# Designing a minibinder against a HAD-IA family hydrolase

The target is a HAD-IA family hydrolase from Actinomycetota. Its site is a mostly helical surface where exposed leucines lie among charged side chains, and the 89-residue binder meets it with helices 1 and 3.

Target sequence: MPLVLPCAAVLFDNDGVLVDSKAAGNIAWTRWSHARGLDPAAVLTGVHGRRSRETVALFLAADLVDEATAEIDLLELGQSGTTIAVPGAAVLMGAIPDVARALVTSASRDLAVTRLRAAGVPVPATVVAAEHVSAGKPDPEPYLLAAQRLGVDPSACVVLEDSDNGILSARAAGVGAVLGVSASAVGLGCDAVVRDLSGVRWTGAGLELEPELERSPEPVRTT

Starting binder: HDDVDENEDEINRDILRILLRRVERMLKSSDEDEESRIILRKLRRLIKKLLRNGASPESIKRIIELIIMVFEGDNDEAFAAIEEFAAAA

This is the structural model for those sequences.
Amino acid sequence: MPLVLPCAAVLFDNDGVLVDSKAAGNIAWTRWSHARGLDPAAVLTGVHGRRSRETVALFLAADLVDEATAEIDLLELGQSGTTIAVPGAAVLMGAIPDVARALVTSASRDLAVTRLRAAGVPVPATVVAAEHVSAGKPDPEPYLLAAQRLGVDPSACVVLEDSDNGILSARAAGVGAVLGVSASAVGLGCDAVVRDLSGVRWTGAGLELEPELERSPEPVRTT
Amino acid sequence: HDDVDENEDEINRDILRILLRRVERMLKSSDEDEESRIILRKLRRLIKKLLRNGASPESIKRIIELIIMVFEGDNDEAFAAIEEFAAAA
């Protein structure tokens, strides 16, 4: 049975939602880790849903963070040309007018836009990237800023996410619904989870989808 | 001529323009010593040449490696690698 999520705007995470950048990111972070004598497995555990600066700060002293972040950003950029789209991402993004869509990413603007272009996904006019916020996901700031820039109430937005930090960020922002993308989002409190975006359609007033992996029952309100 | 080939060429140019802006920002910084500034000016010239003549993903990878050598203070390695790259380009 198709599910309809009414919304005035759609706020998209990038990596794992619109683009598949995991293999490229793993190469870049593994090289970065080896150059610094760090265990790549430990570093990669901390990457998903975080800004590069925040991941670097988990492993290095404060006075090393700026340079080390600049280095991983370059390494990720160098790997970005082979990024591919999540199925359906280009069609869905292209169907939503610019006033009703935004990108909200833990990556830098340059890396996120390069990944979208390499994947053939339209770049929305509104992009909230790592450098635009004081606090990244799971803080609500990135999604609050995106809603503000579109001129819509967060409760009228639907967020597409695949990460625990991103889902927590969206919930803390008070968005109207969270649509999880891929198996990574299962069990993390999304309203529904889809496998990819190939069955997700913009209706002009919301999203229509089949909740292939998960559908949360409607919450019971208590007063 | 192919849509895929045209998109790859545009992505390579976009990456080179990002790298050029990074090098120019580093040149404006007071944190870089004179040896590093000489290397960065050579890198700027090489990136501009690649933007005019076209570049490959391999050329982009080499430019990134050179910038990282500057970050790490490996100036002797960076000088040698730039001269080798400039002679080939």

All structures and binding effects described here are computed estimates, with no experimental test behind them. Each design is compared with the reference, the best design up to that point. Substituted positions always belong to the binder.

## Design 1

The substitutions are I to M at position 11, I to H at position 64 and I to L at position 67. I11 rests against target R117 and A118, while I64 and I67 lie on target L74.

Predicted affinity is much lower, and no reliable bound arrangement emerges. Polar histidine may suit the leucine surface poorly, but the three effects cannot be separated.

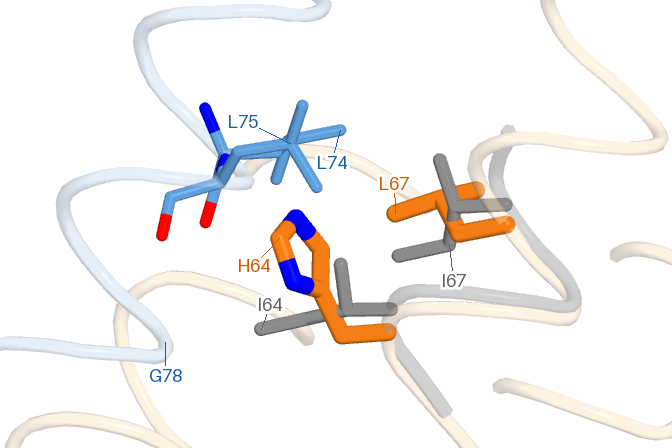
I to H at position 64 and I to L at position 67, overlaid on the earlier pose near target L74, L75 and G78, with old side chains gray, new ones orange and target residues blue. In every panel, a dashed line is a polar contact in that particular model; the text counts only contacts that most of the models share.

## Design 2

This design has N to W at position 7, R to Y at position 22 and F to D at position 71. N7 grazes target R117 and A118, R22 leans on target L74, and F71 covers target E67, A70, E71 and L74.

The set is predicted to destabilize the complex severely, leaving its geometry uncertain. One plausible contributor is the aspartate, which brings negative charge toward the target's glutamates.

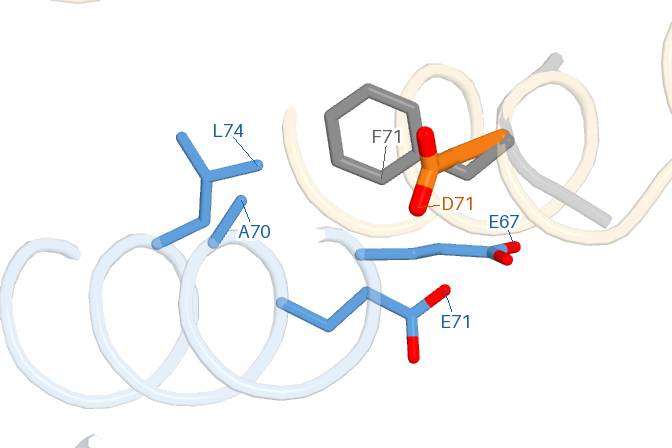
F to D at position 71, with target E67, A70, E71 and L74.

## Design 3

D to T at position 14 accompanies I to R at position 67. D14 forms a salt bridge with target R117, and I67 contacts target L74.

Together they are predicted to diminish binding sharply, with no dependable placement of the binder. Threonine cannot form the salt bridge and arginine puts charge at a hydrophobic contact, so either could be responsible.

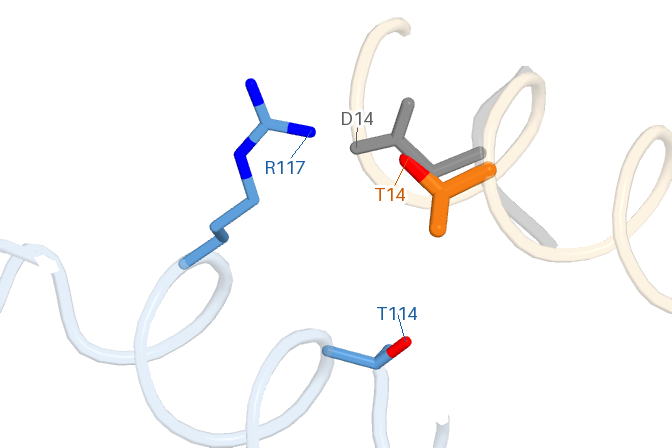
D to T at position 14, superimposed on the earlier pose beside target T114 and R117.

## Design 4

I to Q at position 11 is paired with E to I at position 72. I11 contacts target R117 and A118, while E72 sits against the like-charged target E71.

Predicted affinity is lower. Q11 touches only A118, I72 just brushes target E67, and binder F71 loses its contact with that glutamate. Any relief from charge repulsion may be outweighed by poorer packing at position 11.

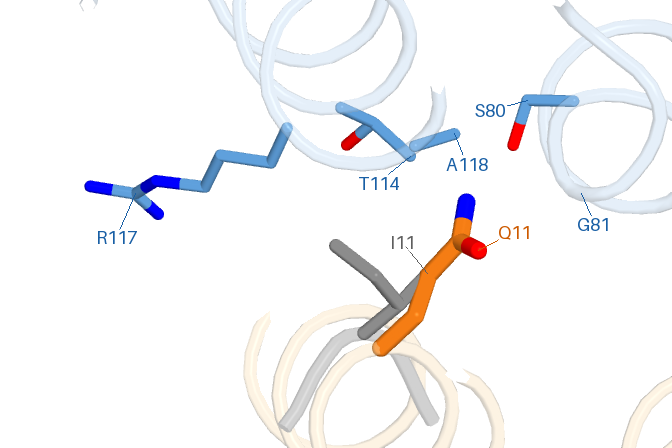
I to Q at position 11, with target S80, G81, T114, R117 and A118.

## Design 5

The only substitution is K to N at position 61, in helix 3. K61 makes marginal contact with target R31.

This is predicted to boost binding greatly, and the design becomes the reference. N61 only skims target G78, so the contacts do not explain a gain this large. Removing a positive charge near R31 may help.

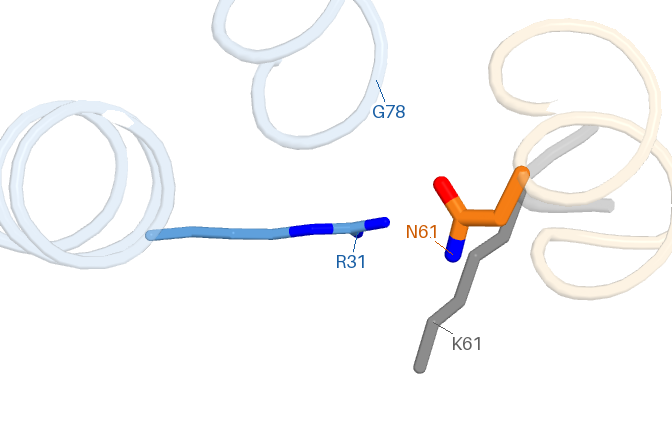
K to N at position 61, with target R31 and G78.

## Design 6

Here I to A at position 11 shortens the side chain that lies across target R117 and A118.

Predicted affinity is far lower. A11 still meets A118 but no longer reaches R117. An arginine's hydrocarbon stem offers a packing surface, and isoleucine probably covers it in a way that a methyl group cannot.

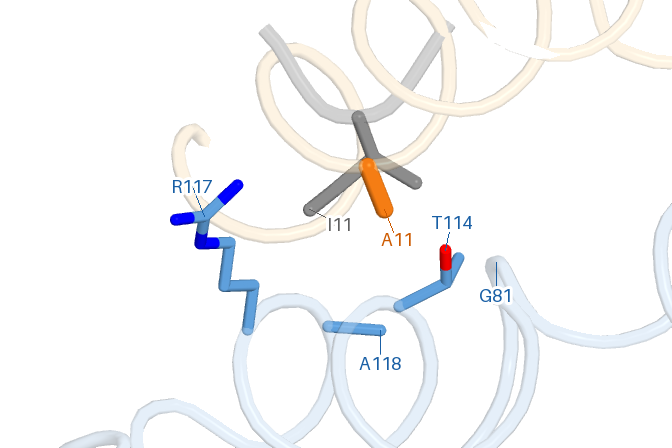
I to A at position 11, with target G81, T114, R117 and A118.

## Design 7

This design combines D to E at position 14, I to V at position 15 and I to V at position 64. D14 pairs with target R117, I15 spans target L77 and T114, and I64 touches target L74.

The combination is predicted to destabilize the complex considerably. E14 keeps the salt bridge, V64 contacts L74 and L75, and binder N61 gains a hydrogen bond to target Q79. V15, however, holds L77 without reaching T114. That gap or the longer acid at position 14 could account for the loss, though neither is tested alone.

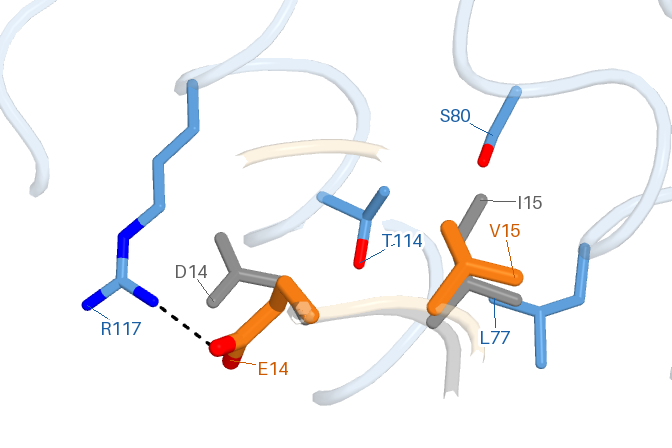
I to V at position 15 and D to E at position 14, with target L77, S80, T114 and R117.

## Design 8

I to L at position 18 comes with I to D at position 64. I18 sits on target L77 and D110, and I64 on target L74.

Predicted affinity is much lower, and the binder finds no convincing docked position. Burying a carboxylate against leucine is a likely cost, although the altered branching at position 18 may also matter.

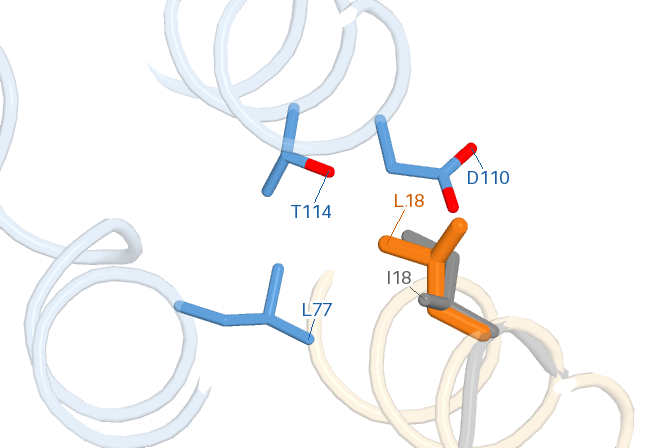
I to L at position 18, overlaid on the earlier pose near target L77, D110 and T114.

## Design 9

I to H at position 11 places a polar ring where isoleucine meets target R117 and A118.

The substitution is predicted to diminish binding heavily. H11 instead lies against target S80 and G81, hydrogen bonding to S80 and the G81 backbone, while binder I15 loses target T114. The new hydrogen bonds apparently do not repay the lost packing, perhaps because those polar groups could already bond with water.

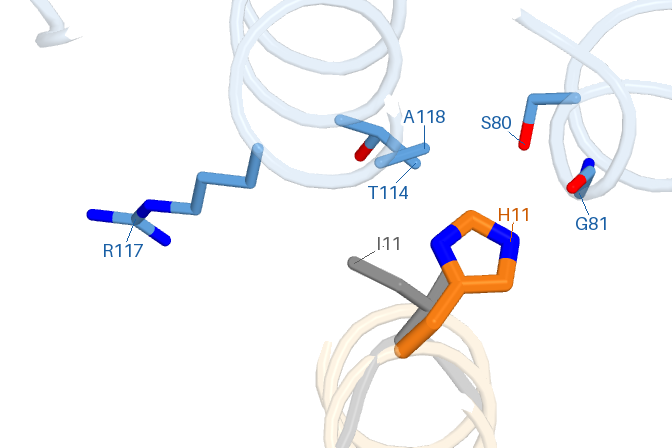
I to H at position 11, with target S80, G81, T114, R117 and A118.

## Design 10

The substitution is I to F at position 68, where isoleucine rests on target E71 and L75.

It is predicted to destabilize the complex substantially. F68 keeps those contacts and adds target L74, but binder F71 and E72 both lose their proximity to target E67. The larger ring may shift the end of helix 3, so touching more of the target need not mean a better fit.

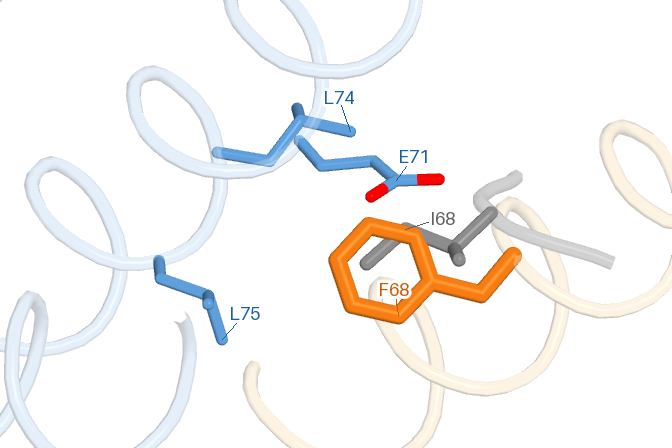
I to F at position 68, with target E71, L74 and L75.

## Design 11

The substitutions are I to L at position 11, D to Q at position 14 and I to V at position 68. I11 contacts target R117 and A118, D14 pairs with R117, and I68 meets target E71 and L75.

Predicted affinity is far lower, with no trustworthy model of the interface. Neutralizing the acid while reshaping its hydrophobic neighbor may loosen the hold on R117, and the smaller valine could add to the loss.

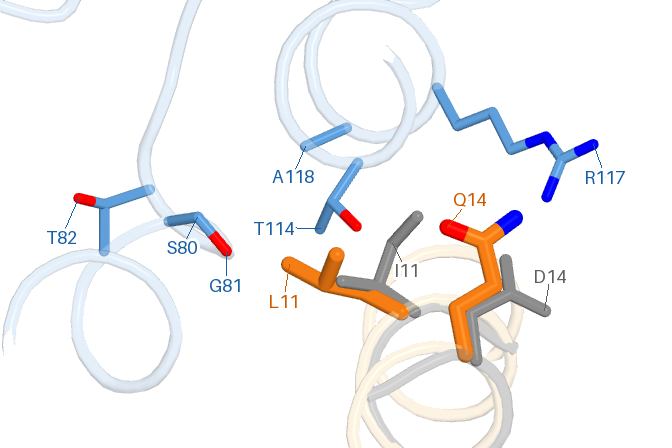
I to L at position 11 and D to Q at position 14, superimposed on the earlier pose with target S80, G81, T82, T114, R117 and A118.

## Design 12

E to D at position 65 joins E to K at position 72. In the reference, E65 has no persistent target contact, and E72 lies near the like-charged target E67 and E71.

The pair is predicted to stabilize the complex, and both substitutions enter the reference. D65 forms a salt bridge with target R31, and K72 forms one with target E71. Better charge matching probably outweighs K72's closeness to target R36 and binder F71's lost contact with target E67. Neither substitution can be credited alone.

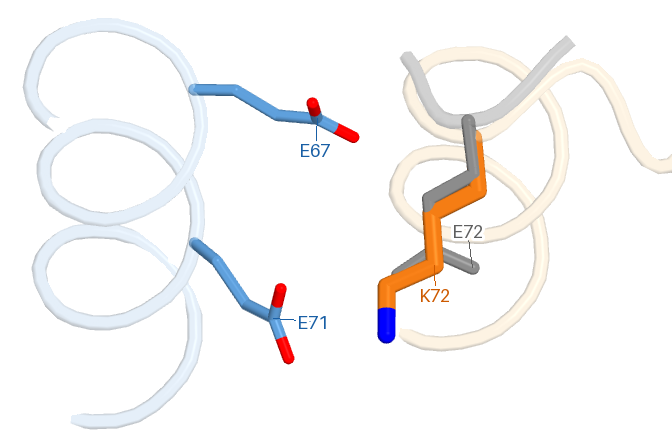
E to K at position 72, with target E67 and E71.

## Design 13

I to V at position 64, on its own, trims a side chain that contacts target L74.

Predicted affinity is essentially unchanged, so the reference keeps isoleucine. V64 touches L74 and L75, suggesting that either branched hydrophobic residue fits. This points to positions 14 and 15 as the likelier source of the loss in design 7.

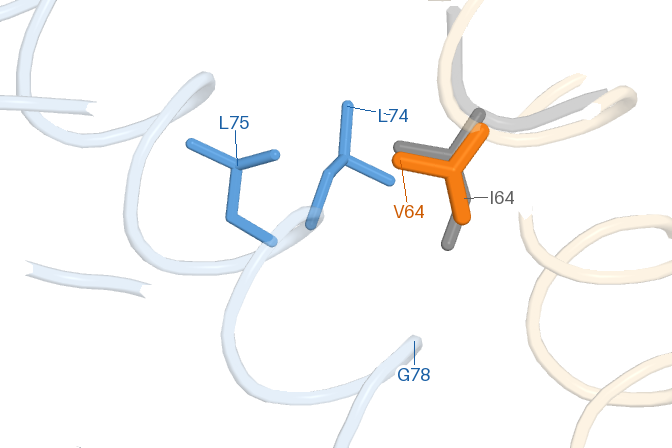
I to V at position 64, with target L74, L75 and G78.

## Design 14

This design has I to K at position 11, L to M at position 19 and I to V at position 67. I11 lies on target R117 and A118, L19 on target L77, and I67 on target L74.

These are predicted to diminish binding drastically, and the binding mode is unresolved. Lysine brings positive charge toward R117, a plausible penalty, but the other substitutions also alter the packing on the target's leucines.

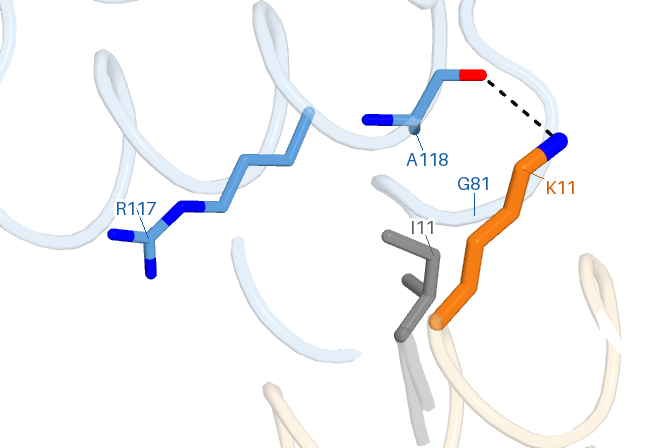
I to K at position 11, with target G81, R117 and A118.

## Design 15

I to A at position 11 is combined with I to Y at position 18. I11 meets target R117 and A118, and I18 meets target L77 and D110.

Predicted affinity is much lower. A11 again retains only A118. Y18 keeps the isoleucine's partners, but binder L19 loses L77, possibly displaced by the ring. Since alanine alone incurs a large predicted loss in design 6, the tyrosine's own effect is unclear.

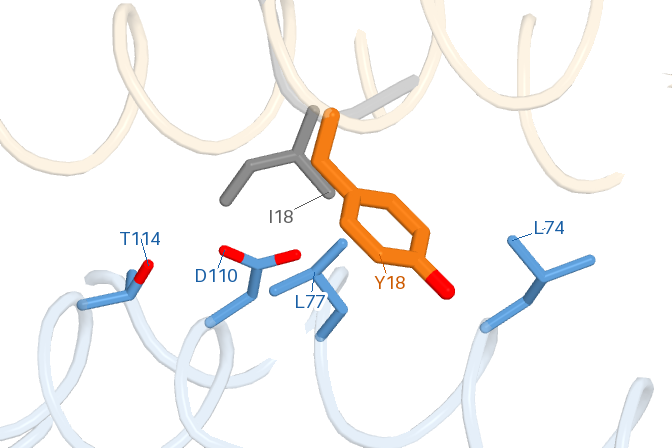
I to Y at position 18, with target L74, L77, D110 and T114.

## Design 16

R to K at position 45 changes a helix 2 residue with no lasting target contact.

Predicted binding stays about level, and the reference is retained. K45 likewise stays clear of the target, as might be expected for a swap that preserves charge away from the interface.

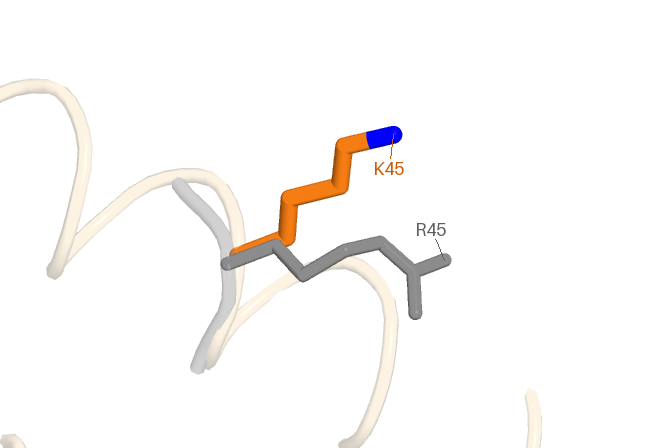
R to K at position 45, with no target residue near enough to be drawn.

## Design 17

The substitutions are N to H at position 7, F to I at position 71 and A to I at position 89. In the reference, F71 contacts target A70 and L74, while N7 and the terminal A89 have no consistent partner.

Predicted affinity is higher, and all three are carried forward. H7 rests on target A118 and hydrogen bonds to its backbone. I71 contacts target E67, binder I68 gains target L74, and I89 stays off the interface. The gain may come from extending helix 1's contact, repacking helix 3, or both.

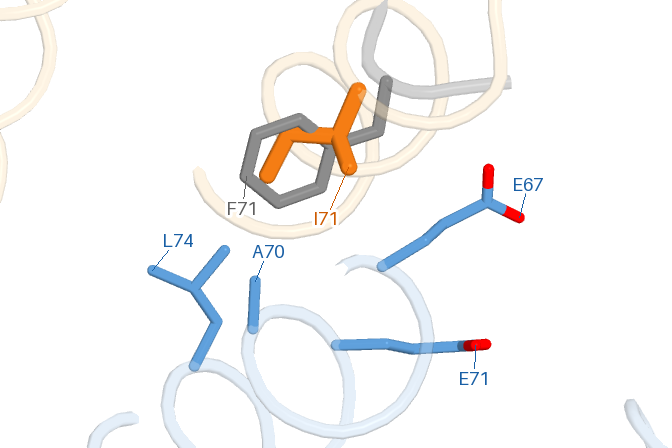
F to I at position 71, with target E67, A70, E71 and L74.

## The best design

Design 17 is the best overall, with a confidently modeled interface and much higher predicted affinity than the start. It carries H7, N61, D65, I71, K72 and I89.

Final binder: HDDVDEHEDEINRDILRILLRRVERMLKSSDEDEESRIILRKLRRLIKKLLRNGASPESINRIIDLIIMVIKGDNDEAFAAIEEFAAAI

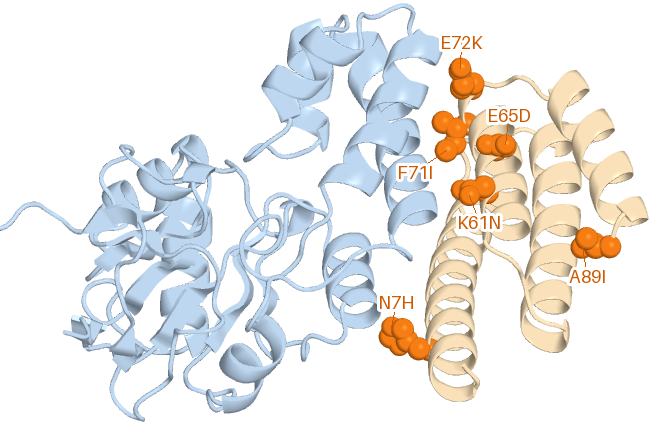
The final complex, with the target pale blue, the binder pale orange and side chains that differ from the start as orange spheres.

## What this target wants

On helix 1, the predictions favor isoleucine at position 11, against target R117 and A118. Both alanine and histidine there sharply lower predicted affinity. Binder I15, I18 and L19 cover target L77, while D14 and R21 form salt bridges with target R117 and D110. These are worth preserving, though none is varied alone. Binder H7 extends the contact along target A118.

On helix 3, the predictions favor moderately sized aliphatic residues at positions 64, 67 and 68, which surround target L74 together with R22 from helix 1. Valine is tolerated at position 64, whereas phenylalanine is disfavored at position 68. Binder I71 rests on target E67.

At the edge, replacing lysine with asparagine at position 61 gives the clearest single predicted gain. Binder D65, paired with target R31, and K72 are favored together, although the final model shows K72 near target R36 without its earlier salt bridge.

The predictions argue against trading hydrophobic packing for hydrogen bonds at position 11. More tentatively, since the evidence comes from combined substitutions, they discourage charges at positions 11, 64 and 67, an acid at position 71, and removal of the acid at position 14.